Biochemist: The target is a bacterial UPF0033 domain-containing protein, possibly just one domain of it: MPADIHCDAELDASGLNCPLPLLKAKLELNRLASGQVLKVIATDAGSQRDFRAFAELAGHQLLREEADQGQYRYWLRKK

The starting binder is this antibody Fv: VH: EVQLVQSGAEVKKPGASVKVSCKASGYTFTDFSMHWVRQAPGQGLEWIGGIYPDDGKTYYRRKFQGRVTMTADTSTSTVYMELSSLRSEDTAVYYCARALGLGGIVFIIFQYWGQGTLVTVSS VL: DVQVTQSPSSLSASVGDRVTITCRSSQSLQPYEDYYALSWYLHKPGKAPQLLIYDASFRASGVPDRFSGSGSGTDFTLTISSLQPEDFATYYCLQSYNGPLTFGQGTKVEIK

The two are predicted to dock like this:
Amino acid sequence: MPADIHCDAELDASGLNCPLPLLKAKLELNRLASGQVLKVIATDAGSQRDFRAFAELAGHQLLREEADQGQYRYWLRKK
Amino acid sequence: EVQLVQSGAEVKKPGASVKVSCKASGYTFTDFSMHWVRQAPGQGLEWIGGIYPDDGKTYYRRKFQGRVTMTADTSTSTVYMELSSLRSEDTAVYYCARALGLGGIVFIIFQYWGQGTLVTVSS
Amino acid sequence: DVQVTQSPSSLSASVGDRVTITCRSSQSLQPYEDYYALSWYLHKPGKAPQLLIYDASFRASGVPDRFSGSGSGTDFTLTISSLQPEDFATYYCLQSYNGPLTFGQGTKVEIK
């Protein structure tokens, strides 16, 4: 079992369809300082591609992603 | 290291067709749509259309409908754009661009671009 | 189709000047609160276009702080706070909300 990753904020986007999980995560990350970590919980499978691509676009670091039983979790470190 | 490498320059006569390739590397090819944008001499950027490589679905600007065909070969990670019935006004640099779509085909953002392919149509 | 119109079509400026370019859309580009389907690109002859700004106001990774975007609804602005020699280029806005994707006609920035 991987160790828990520290996070400074958490966004529960469960039940939301794309693009909403990503848009809300973008807003939450904008409130964080450089180096802080946002954990995002989503249930839309399309979010995996969206979060990978967004991290690359914005220069954030996708520290970890997990997927099980229709739940997806992302840890993003703000640039 | 996302890279989009396009085929070389082409010279064509009016009425001919041209097929430009765009080979992608450094990412999962089927996760992103690929689009084509051109710039004719002295003019701005013009979107032609796009393709989703995972299912082959295409979207074309109306003025190119019937003359343009976009295809994707997932085995080589390559997108092709074929433009037929060429006219002199089709002389342009053609770019492929990988889109980041925030929520699919809405909110398209062109993060990565090919180097461009000059297509010259002259009589 | 959504039309986007840039102003001015061209301008001349000196290194260090503040430059402002506007993009006006024929319809709102704001489908959600705090989201705008408007992006800005830089294009130099012989090179591929380069993404500068997405979501109207966010800089893409690697884009210098002197570039900023603002606006809402139908009116958007790209600002270069202190023009540098490498900023000599043509700038385009792109709407990506509705219908075929449409670029503005471009704004050529020339250095005096």
């Amino acid at each position: 079992m991987p160790a828990d990753i520290h996070c400074d904020a958490e966004l529960d986007a469960s039940g939301l369809n794309c693009p909403l999980p990503l848009l809300k995560a973008k807003l939450e990350l904008n409130r964080l300082a450089s180096g802080q970590v946002l954990k995002v919980i989503a249930t839309d499978a399309g979010s995996q591609r969206d979060f990978r691509a967004f991290a690359e676009l914005a220069g954030h670091q996708l520290l970890r992603e997990e997927a099980d039983q229709g739940q997806y979790r992302y840890w993003l470190r703000k640039k | 290291e996302v890279q989009l490498v396009q085929s070389g320059a082409e010279v064509k006569k009016p009425g001919a067709s041209v097929k430009v390739s765009c080979k992608a590397s450094g990412y999962t090819f089927t996760d992103f749509s690929m689009h084509w944008v051109r710039q004719a001499p002295g003019q701005g950027l013009e979107w032609i259309g796009g393709i989703y490589p995972d299912d082959g679905k295409t979207y074309y600007r109306r003025k190119f409908q019937g003359r343009v065909t976009m295809t994707a070969d997932t085995s080589t990670s390559t997108v092709y754009m074929e433009l037929s019935s060429l006219r002199s006004e089709d002389t342009a640099v053609y770019y492929c661009a990988r889109a980041l779509g925030l929520g699919g085909i809405v909110f398209i953002i062109f993060q990565y671009w090919g180097q461009g392919t000059l297509v010259t149509v002259s009589s | 189709d959504v039309q986007v119109t840039q102003s001015p079509s061209s301008l001349s400026a000196s290194v260090g000047d503040r430059v402002t370019i506007t993009c006006r859309s024929s319809q709102s580009l704001q489908p959600y609160e705090d989201y705008y389907a408007l992006s800005w690109y830089l294009h130099k002859p012989g090179k591929a276009p380069q993404l500068l700004i997405y979501d109207a106001s966010f800089r893409a990774s690697g884009v210098p702080d002197r570039f900023s975007g603002s606006g809402s609804g139908t009116d958007f602005t790209l600002t270069i706070s202190s023009l540098q020699p490498e900023d000599f280029a043509t700038y385009y806005c792109l709407q990506s909300y509705n219908g075929p994707l449409t670029f503005g006609q471009g704004t050529k920035v020339e250095i005096k």

Where do they meet?

Structural biologist: Mostly along two helical stretches of the target. One carries Leu23, Lys26, Leu27 and Asn30, with Pro19 in the preceding loop, and faces mainly the light chain. The other carries Arg49, Ala53, Glu56 and Leu57 and faces mainly the heavy chain, though both chains reach Leu57. Numbering runs sequentially along each chain. All the structures and binding effects here are computed rather than measured, and may be mistaken.

Biochemist: The first round pairs heavy-chain L102V with light-chain S61T. What happens?

Structural biologist: Leu102, in CDR-H3, has no consistent partner, while Ser61, in CDR-L2, makes a backbone-to-backbone hydrogen bond with target Leu57. Predicted affinity is essentially unchanged, so the starting design remains our baseline, the best so far. Val102 meets target Arg49, and Thr61 adds hydrogen bonds to the target backbone at Glu56, Leu57 and Gly59. Extra contacts need not bring a net gain.

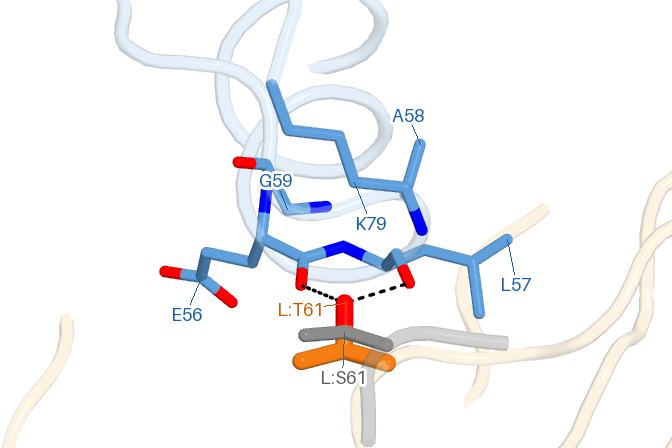
Light-chain S61T near target Glu56, Leu57 and Gly59, with the old side chain gray, the new one orange and target residues blue. Only one of the repeated predictions is pictured each time, with dashes for its possible hydrogen bonds; the text goes by what most predictions agree on, which may be fewer bonds.

Biochemist: What about light-chain Y35F, in CDR-L1?

Structural biologist: Tyr35 rests against target Leu23. The variant is predicted to bind worse. It has no reliable modelled placement, so contacts cannot explain the cost of removing the hydroxyl.

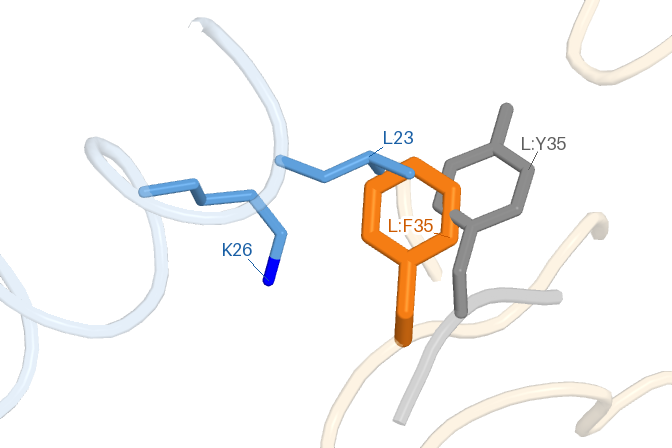
Light-chain Y35F beside target Leu23 and Lys26.

Biochemist: And heavy-chain Y112L?

Structural biologist: Tyr112, in CDR-H3, lies against target Glu56 and hydrogen-bonds to it. The calculation disfavors leucine. The new geometry is uncertain, but a leucine side chain cannot donate a hydrogen bond, which may account for the loss.

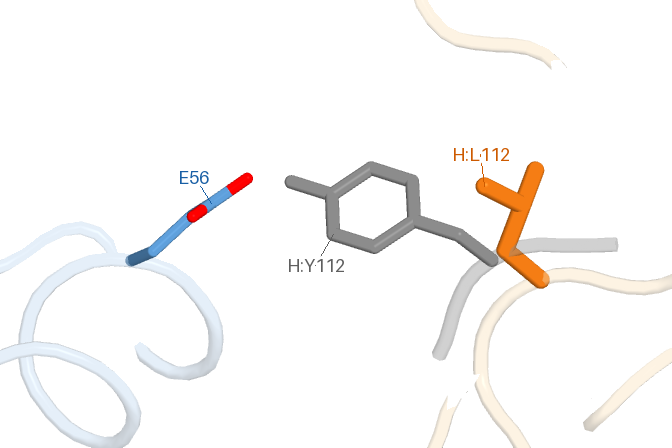
Heavy-chain Y112L beside target Glu56.

Biochemist: Suppose heavy-chain F107Y accompanies light-chain Y35F.

Structural biologist: Phe107, in CDR-H3, sits on target Pro19, and Tyr35 on target Leu23. Predicted affinity falls, with no dependable structure to inspect. Since Y35F is disfavored alone, we cannot assign blame to F107Y.

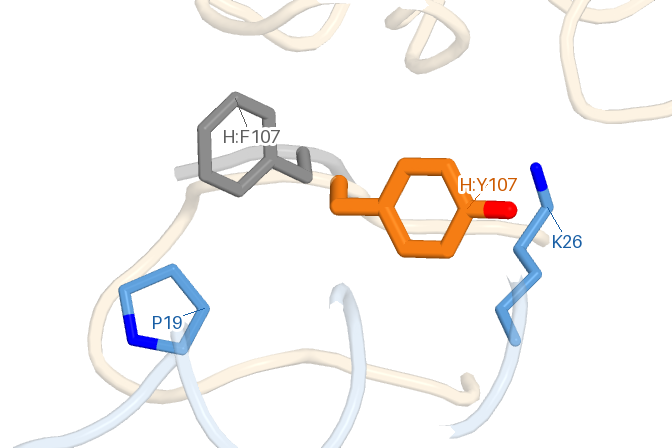
Heavy-chain F107Y with target Pro19 and Lys26.

Biochemist: How do light-chain P31Y and F58Y fare together?

Structural biologist: Pro31, in CDR-L1, makes no lasting contact, and Phe58, in CDR-L2, leans on target Lys26 and Asn30. The pair is predicted to bind better and enters the baseline. Tyr58 hydrogen-bonds to Asn30, whose amide suits a hydroxyl partner, while Tyr31 grazes target Leu23 and Lys26.

Their neighbours shift too. Light-chain Tyr35 gains contact with target Lys26 and a hydrogen bond to the backbone of target Leu27, light-chain Tyr54 reaches target Ala58, and light-chain Tyr32 leaves target Pro19 and Leu20. The added hydrogen bonds may help, but neither substitution can take the credit alone.

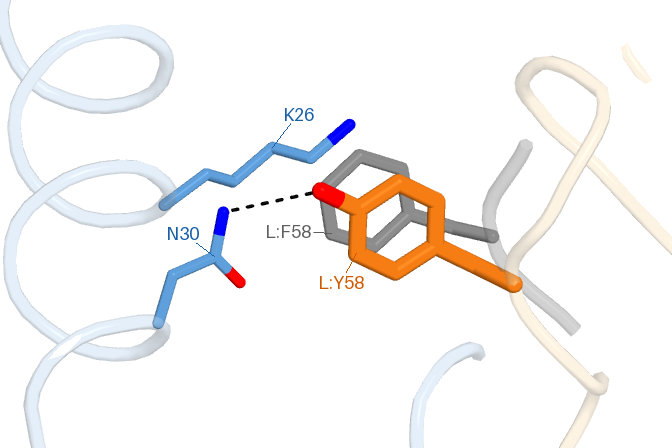
Light-chain F58Y beside target Lys26 and Asn30.

Biochemist: What comes of heavy-chain Y112G with light-chain Y58R?

Structural biologist: These tyrosines hydrogen-bond to target Glu56 and Asn30, respectively. The modelled interaction gets much weaker, and no trustworthy arrangement emerges. Glycine removes a whole side chain, and arginine brings positive charge near target Lys26; either could hurt.

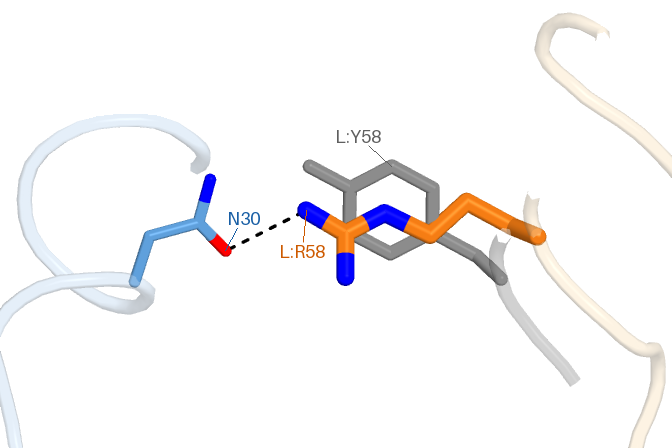
Light-chain Y58R beside target Asn30.

Biochemist: And light-chain Y32V?

Structural biologist: In the baseline, this CDR-L1 ring covers target Leu23 and Leu27. Predicted affinity falls sharply. Valine's position is unresolved, but although hydrophobic, it is probably too short to span both leucines.

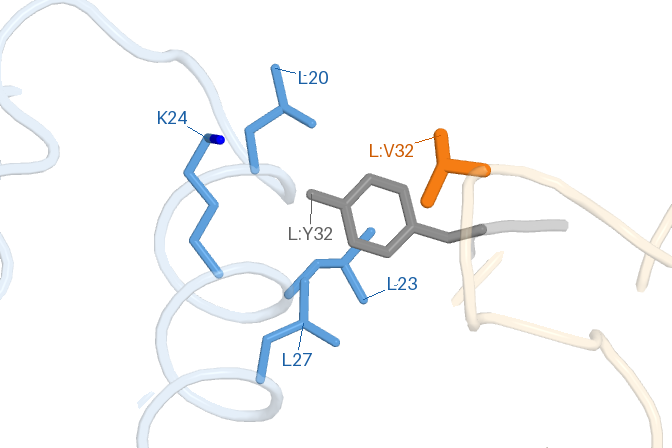
Light-chain Y32V among target Leu20, Leu23, Lys24 and Leu27.

Biochemist: The next round combines light-chain Y54S and S61M.

Structural biologist: Tyr54, a framework residue, presses against target Leu57 and Ala58, and Ser61 has its backbone bond to Leu57. The calculation strongly disfavors the pair and cannot place the binder reliably. Losing the ring's nonpolar surface is a plausible cause, though methionine may contribute.

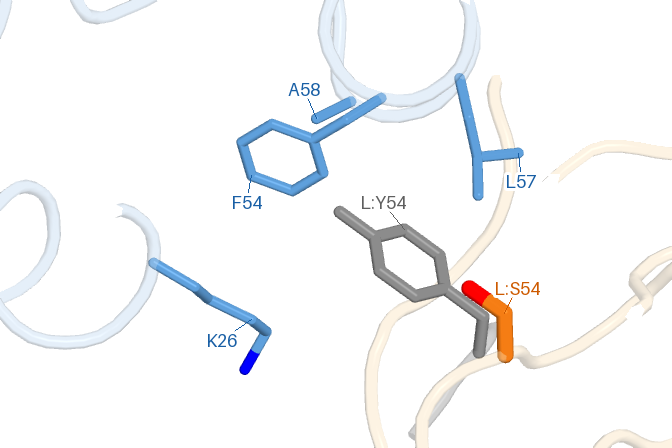
Light-chain Y54S near target Phe54, Leu57 and Ala58.

Biochemist: What does light-chain Y35F do on the current baseline?

Structural biologist: Tyr35 now touches target Leu23, Lys26 and Leu27, and hydrogen-bonds to the Leu27 backbone. This time the variant is predicted to bind far better, and it becomes the baseline. Phe35 keeps Lys26 and Leu27 but gives up Leu23 and the hydrogen bond, so contacts alone don't explain the gain.

Only light-chain P31Y and F58Y distinguish this background from the one where the same substitution is disfavored. Perhaps they reseat the ring where stripping water from a hydroxyl costs more than its hydrogen bond repays.

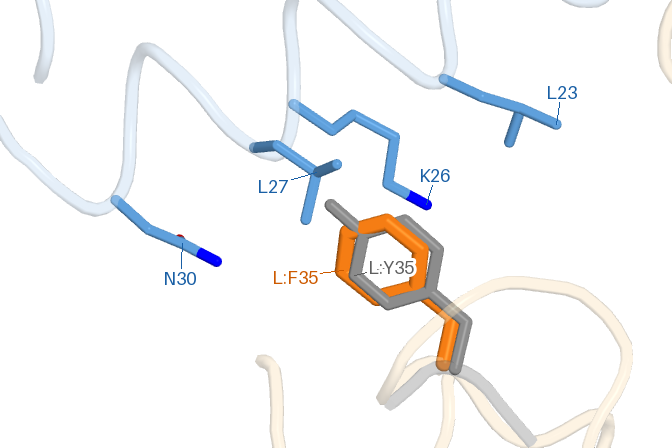
Light-chain Y35F with target Leu23, Lys26, Leu27 and Asn30.

Biochemist: How about heavy-chain I109T with light-chain Y54E?

Structural biologist: Ile109, in CDR-H3, contacts target Leu57, and Tyr54 lies against target Phe54, Leu57 and Ala58. Predicted affinity falls steeply, leaving no credible geometry. Both substitutions put polar groups at a hydrophobic patch, which is probably costly, but their effects cannot be separated.

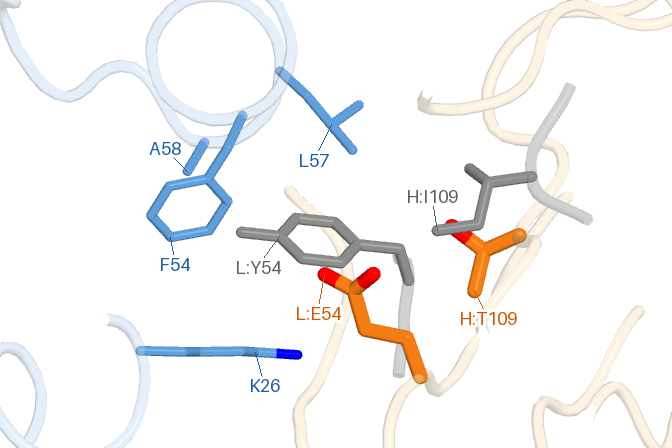
Light-chain Y54E and heavy-chain I109T near target Phe54, Leu57 and Ala58.

Biochemist: What about heavy-chain F32Y, in CDR-H1?

Structural biologist: Phe32 rests on target Ala53. The calculation has no clear preference, so the baseline stays. Tyrosine keeps that contact, suggesting either ring serves. Elsewhere, target Glu56 gains a salt bridge from heavy-chain Arg98 and a hydrogen bond to its backbone from heavy-chain Gln111, without evident benefit.

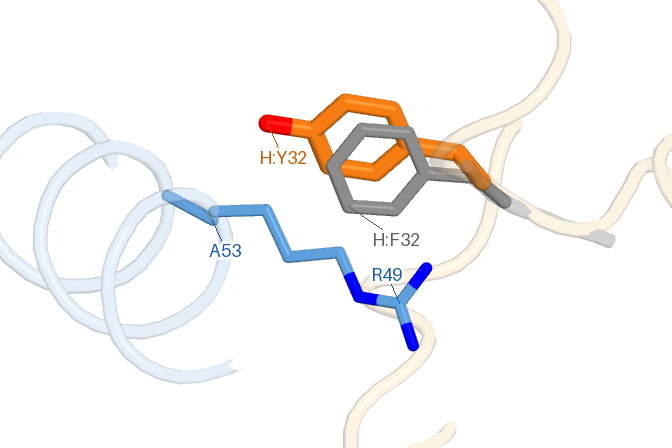
Heavy-chain F32Y beside target Arg49 and Ala53.

Biochemist: And heavy-chain F32D?

Structural biologist: This replaces the same ring on target Ala53, and the modelled interaction gets weaker. Aspartate finds no stable partner, despite target Arg49 nearby, although heavy-chain Gly101 gains a backbone hydrogen bond to that arginine. Together, the two rounds suggest this position needs nonpolar surface against the alanine.

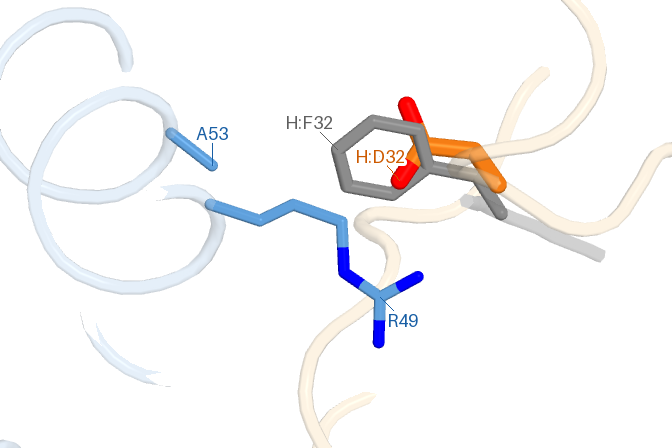
Heavy-chain F32D beside target Arg49 and Ala53.

Biochemist: Take heavy-chain Q111W with light-chain Y31V.

Structural biologist: Gln111, in CDR-H3, sits against target Leu57, while Tyr31 only brushes target Leu23 and Lys26. The combination is predicted to bind far worse. With no reliable structure, I cannot distinguish crowding by tryptophan from loss of the tyrosine.

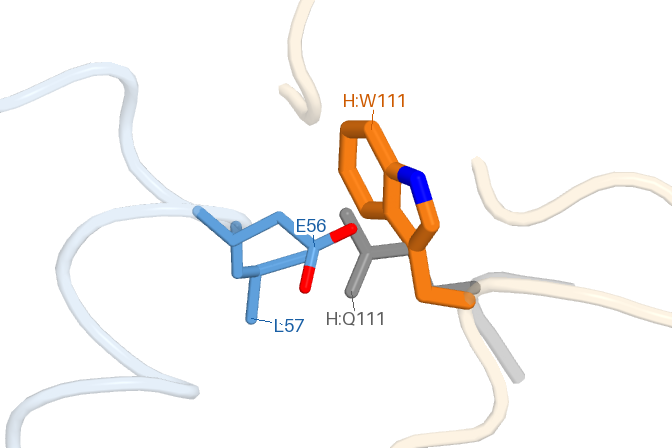
Heavy-chain Q111W beside target Glu56 and Leu57.

Biochemist: What does light-chain Y31R do alone?

Structural biologist: Tyr31 starts with those same glancing contacts, and predicted affinity falls. Arginine settles on nothing in the target, and the loop rearranges. Light-chain Tyr32 and Glu33 lose target Leu27, and light-chain Phe35 loses target Lys26. Light-chain Asp34 picks up both of those target residues, while Tyr32 reaches target Pro19. Tyr31 may therefore matter mainly by positioning its neighbours.

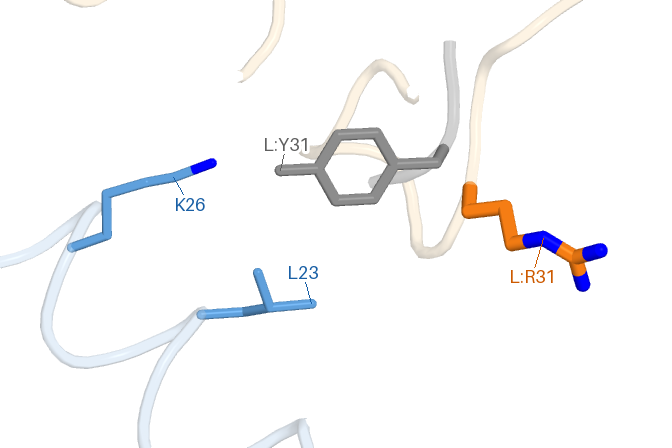
Light-chain Y31R near target Leu23 and Lys26.

Biochemist: And heavy-chain Q111R with light-chain S61F?

Structural biologist: Both old residues meet target Leu57, Gln111 through packing and Ser61 through its backbone. The calculation favors the pair, and both join the baseline. Phe61 retains the backbone bond and lays its ring against target Gly59 and Lys79, while Arg111 only skims target Glu56 and Leu57. The added packing could help, as could positive charge near the glutamate; neither is isolated here.

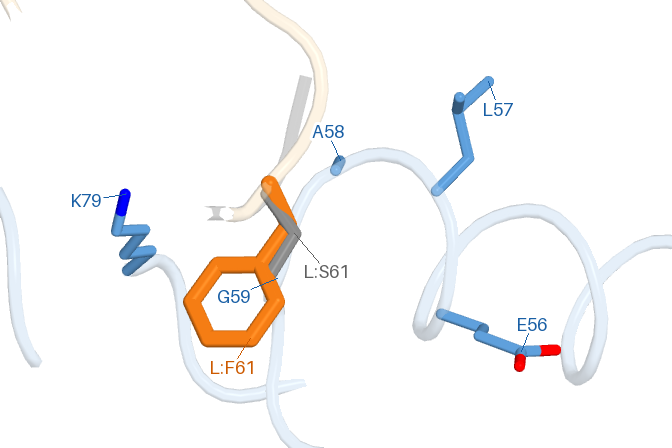
Light-chain S61F with target Leu57, Gly59 and Lys79.

Biochemist: What happens with light-chain Y54Q?

Structural biologist: Here Tyr54 lies against target Leu57. The modelled interaction gets much weaker. The resulting arrangement is uncertain, but this single substitution shows that the position matters to the prediction. Serine, glutamate and glutamine all lack the broad ring that probably shields the leucine from water.

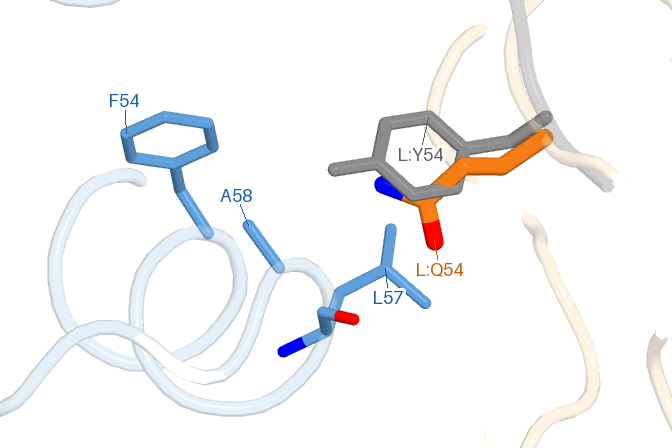
Light-chain Y54Q near target Phe54, Leu57 and Ala58.

Biochemist: How does heavy-chain D31S fare?

Structural biologist: Asp31, in CDR-H1, touches target Arg49 and makes a backbone hydrogen bond to it. Predicted affinity holds about level, so aspartate stays. Serine keeps the packing without the bond, suggesting the charge is dispensable. Meanwhile, heavy-chain Val106 gains target Pro19 and Leu23, heavy-chain Phe107 trades target Leu23 for Cys18, and heavy-chain Leu102 leaves target Asp50.

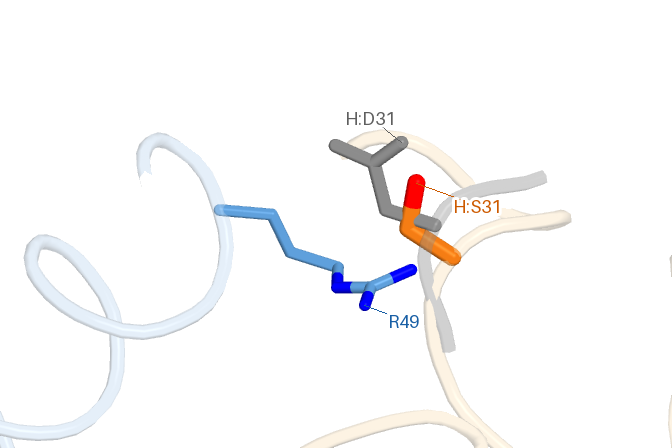
Heavy-chain D31S beside target Arg49.

Biochemist: And light-chain D34M?

Structural biologist: Asp34, in CDR-L1, hardly reaches target Leu27. The variant is predicted to bind better and becomes the baseline. Methionine settles against that leucine, which likely suits a flexible nonpolar side chain better than a carboxylate. The heavy-chain shifts seen with D31S recur, but since they bring no gain there, the local packing is the likelier explanation.

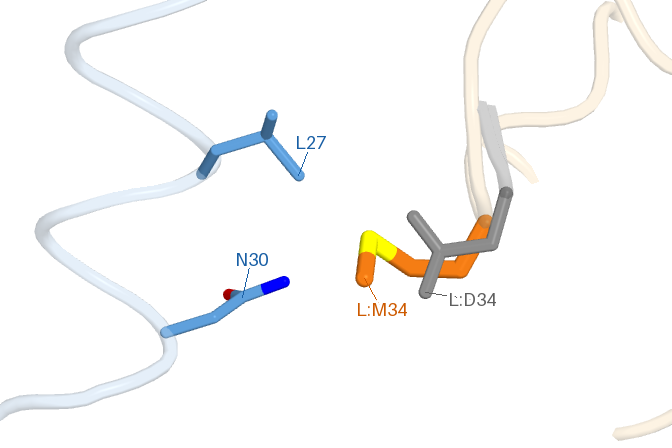
Light-chain D34M beside target Leu27 and Asn30.

Biochemist: Which design ranks highest overall?

Structural biologist: This one: VH: EVQLVQSGAEVKKPGASVKVSCKASGYTFTDFSMHWVRQAPGQGLEWIGGIYPDDGKTYYRRKFQGRVTMTADTSTSTVYMELSSLRSEDTAVYYCARALGLGGIVFIIFRYWGQGTLVTVSS VL: DVQVTQSPSSLSASVGDRVTITCRSSQSLQYYEMFYALSWYLHKPGKAPQLLIYDASYRAFGVPDRFSGSGSGTDFTLTISSLQPEDFATYYCLQSYNGPLTFGQGTKVEIK

It carries heavy-chain Q111R and light-chain P31Y, D34M, Y35F, F58Y and S61F. It is predicted to bind far better than the start, and its interface is modelled with confidence.

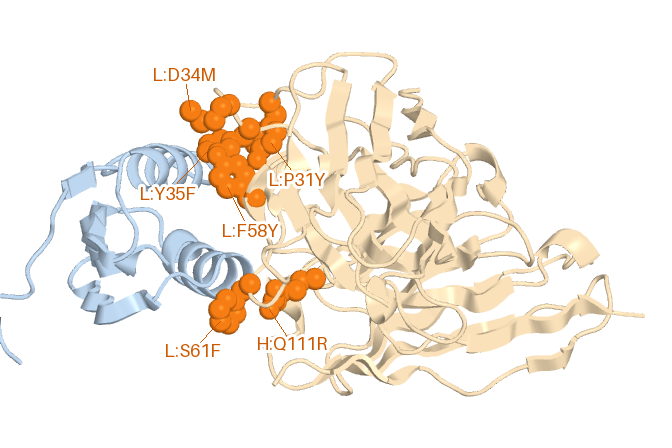
The whole final complex, with the target pale blue, the binder pale orange and side chains that differ from the start as orange spheres.

Biochemist: So what does this target want from a binder?

Structural biologist: The predictions favor covering two hydrophobic patches and supplying polar partners at their edges. Around target Leu23 and Leu27, they favor large aromatic or nonpolar side chains: light-chain Tyr32, Met34 and Phe35, the last favored only with light-chain Tyr31 and Tyr58 present. In the top design, those two tyrosines hydrogen-bond to target Lys26 and Asn30, respectively, and light-chain Asp55 forms a salt bridge with that lysine.

Around target Ala53 and Leu57, they favor rings at heavy-chain position 32 and light-chain position 54, alongside nonpolar heavy-chain Leu100 and Ile109. Heavy-chain Tyr112 supplies a hydrogen bond to target Glu56, and light-chain Phe61 and heavy-chain Arg111 are favored as a pair. Heavy-chain Val106 and Phe107 cover target Pro19, though neither is varied alone.

The calculations argue against shrinking the contacting rings or putting charged or small polar side chains directly over the leucines, especially at light-chain position 54. They also favor judging each substitution in context, since its predicted effect can reverse once its neighbours change.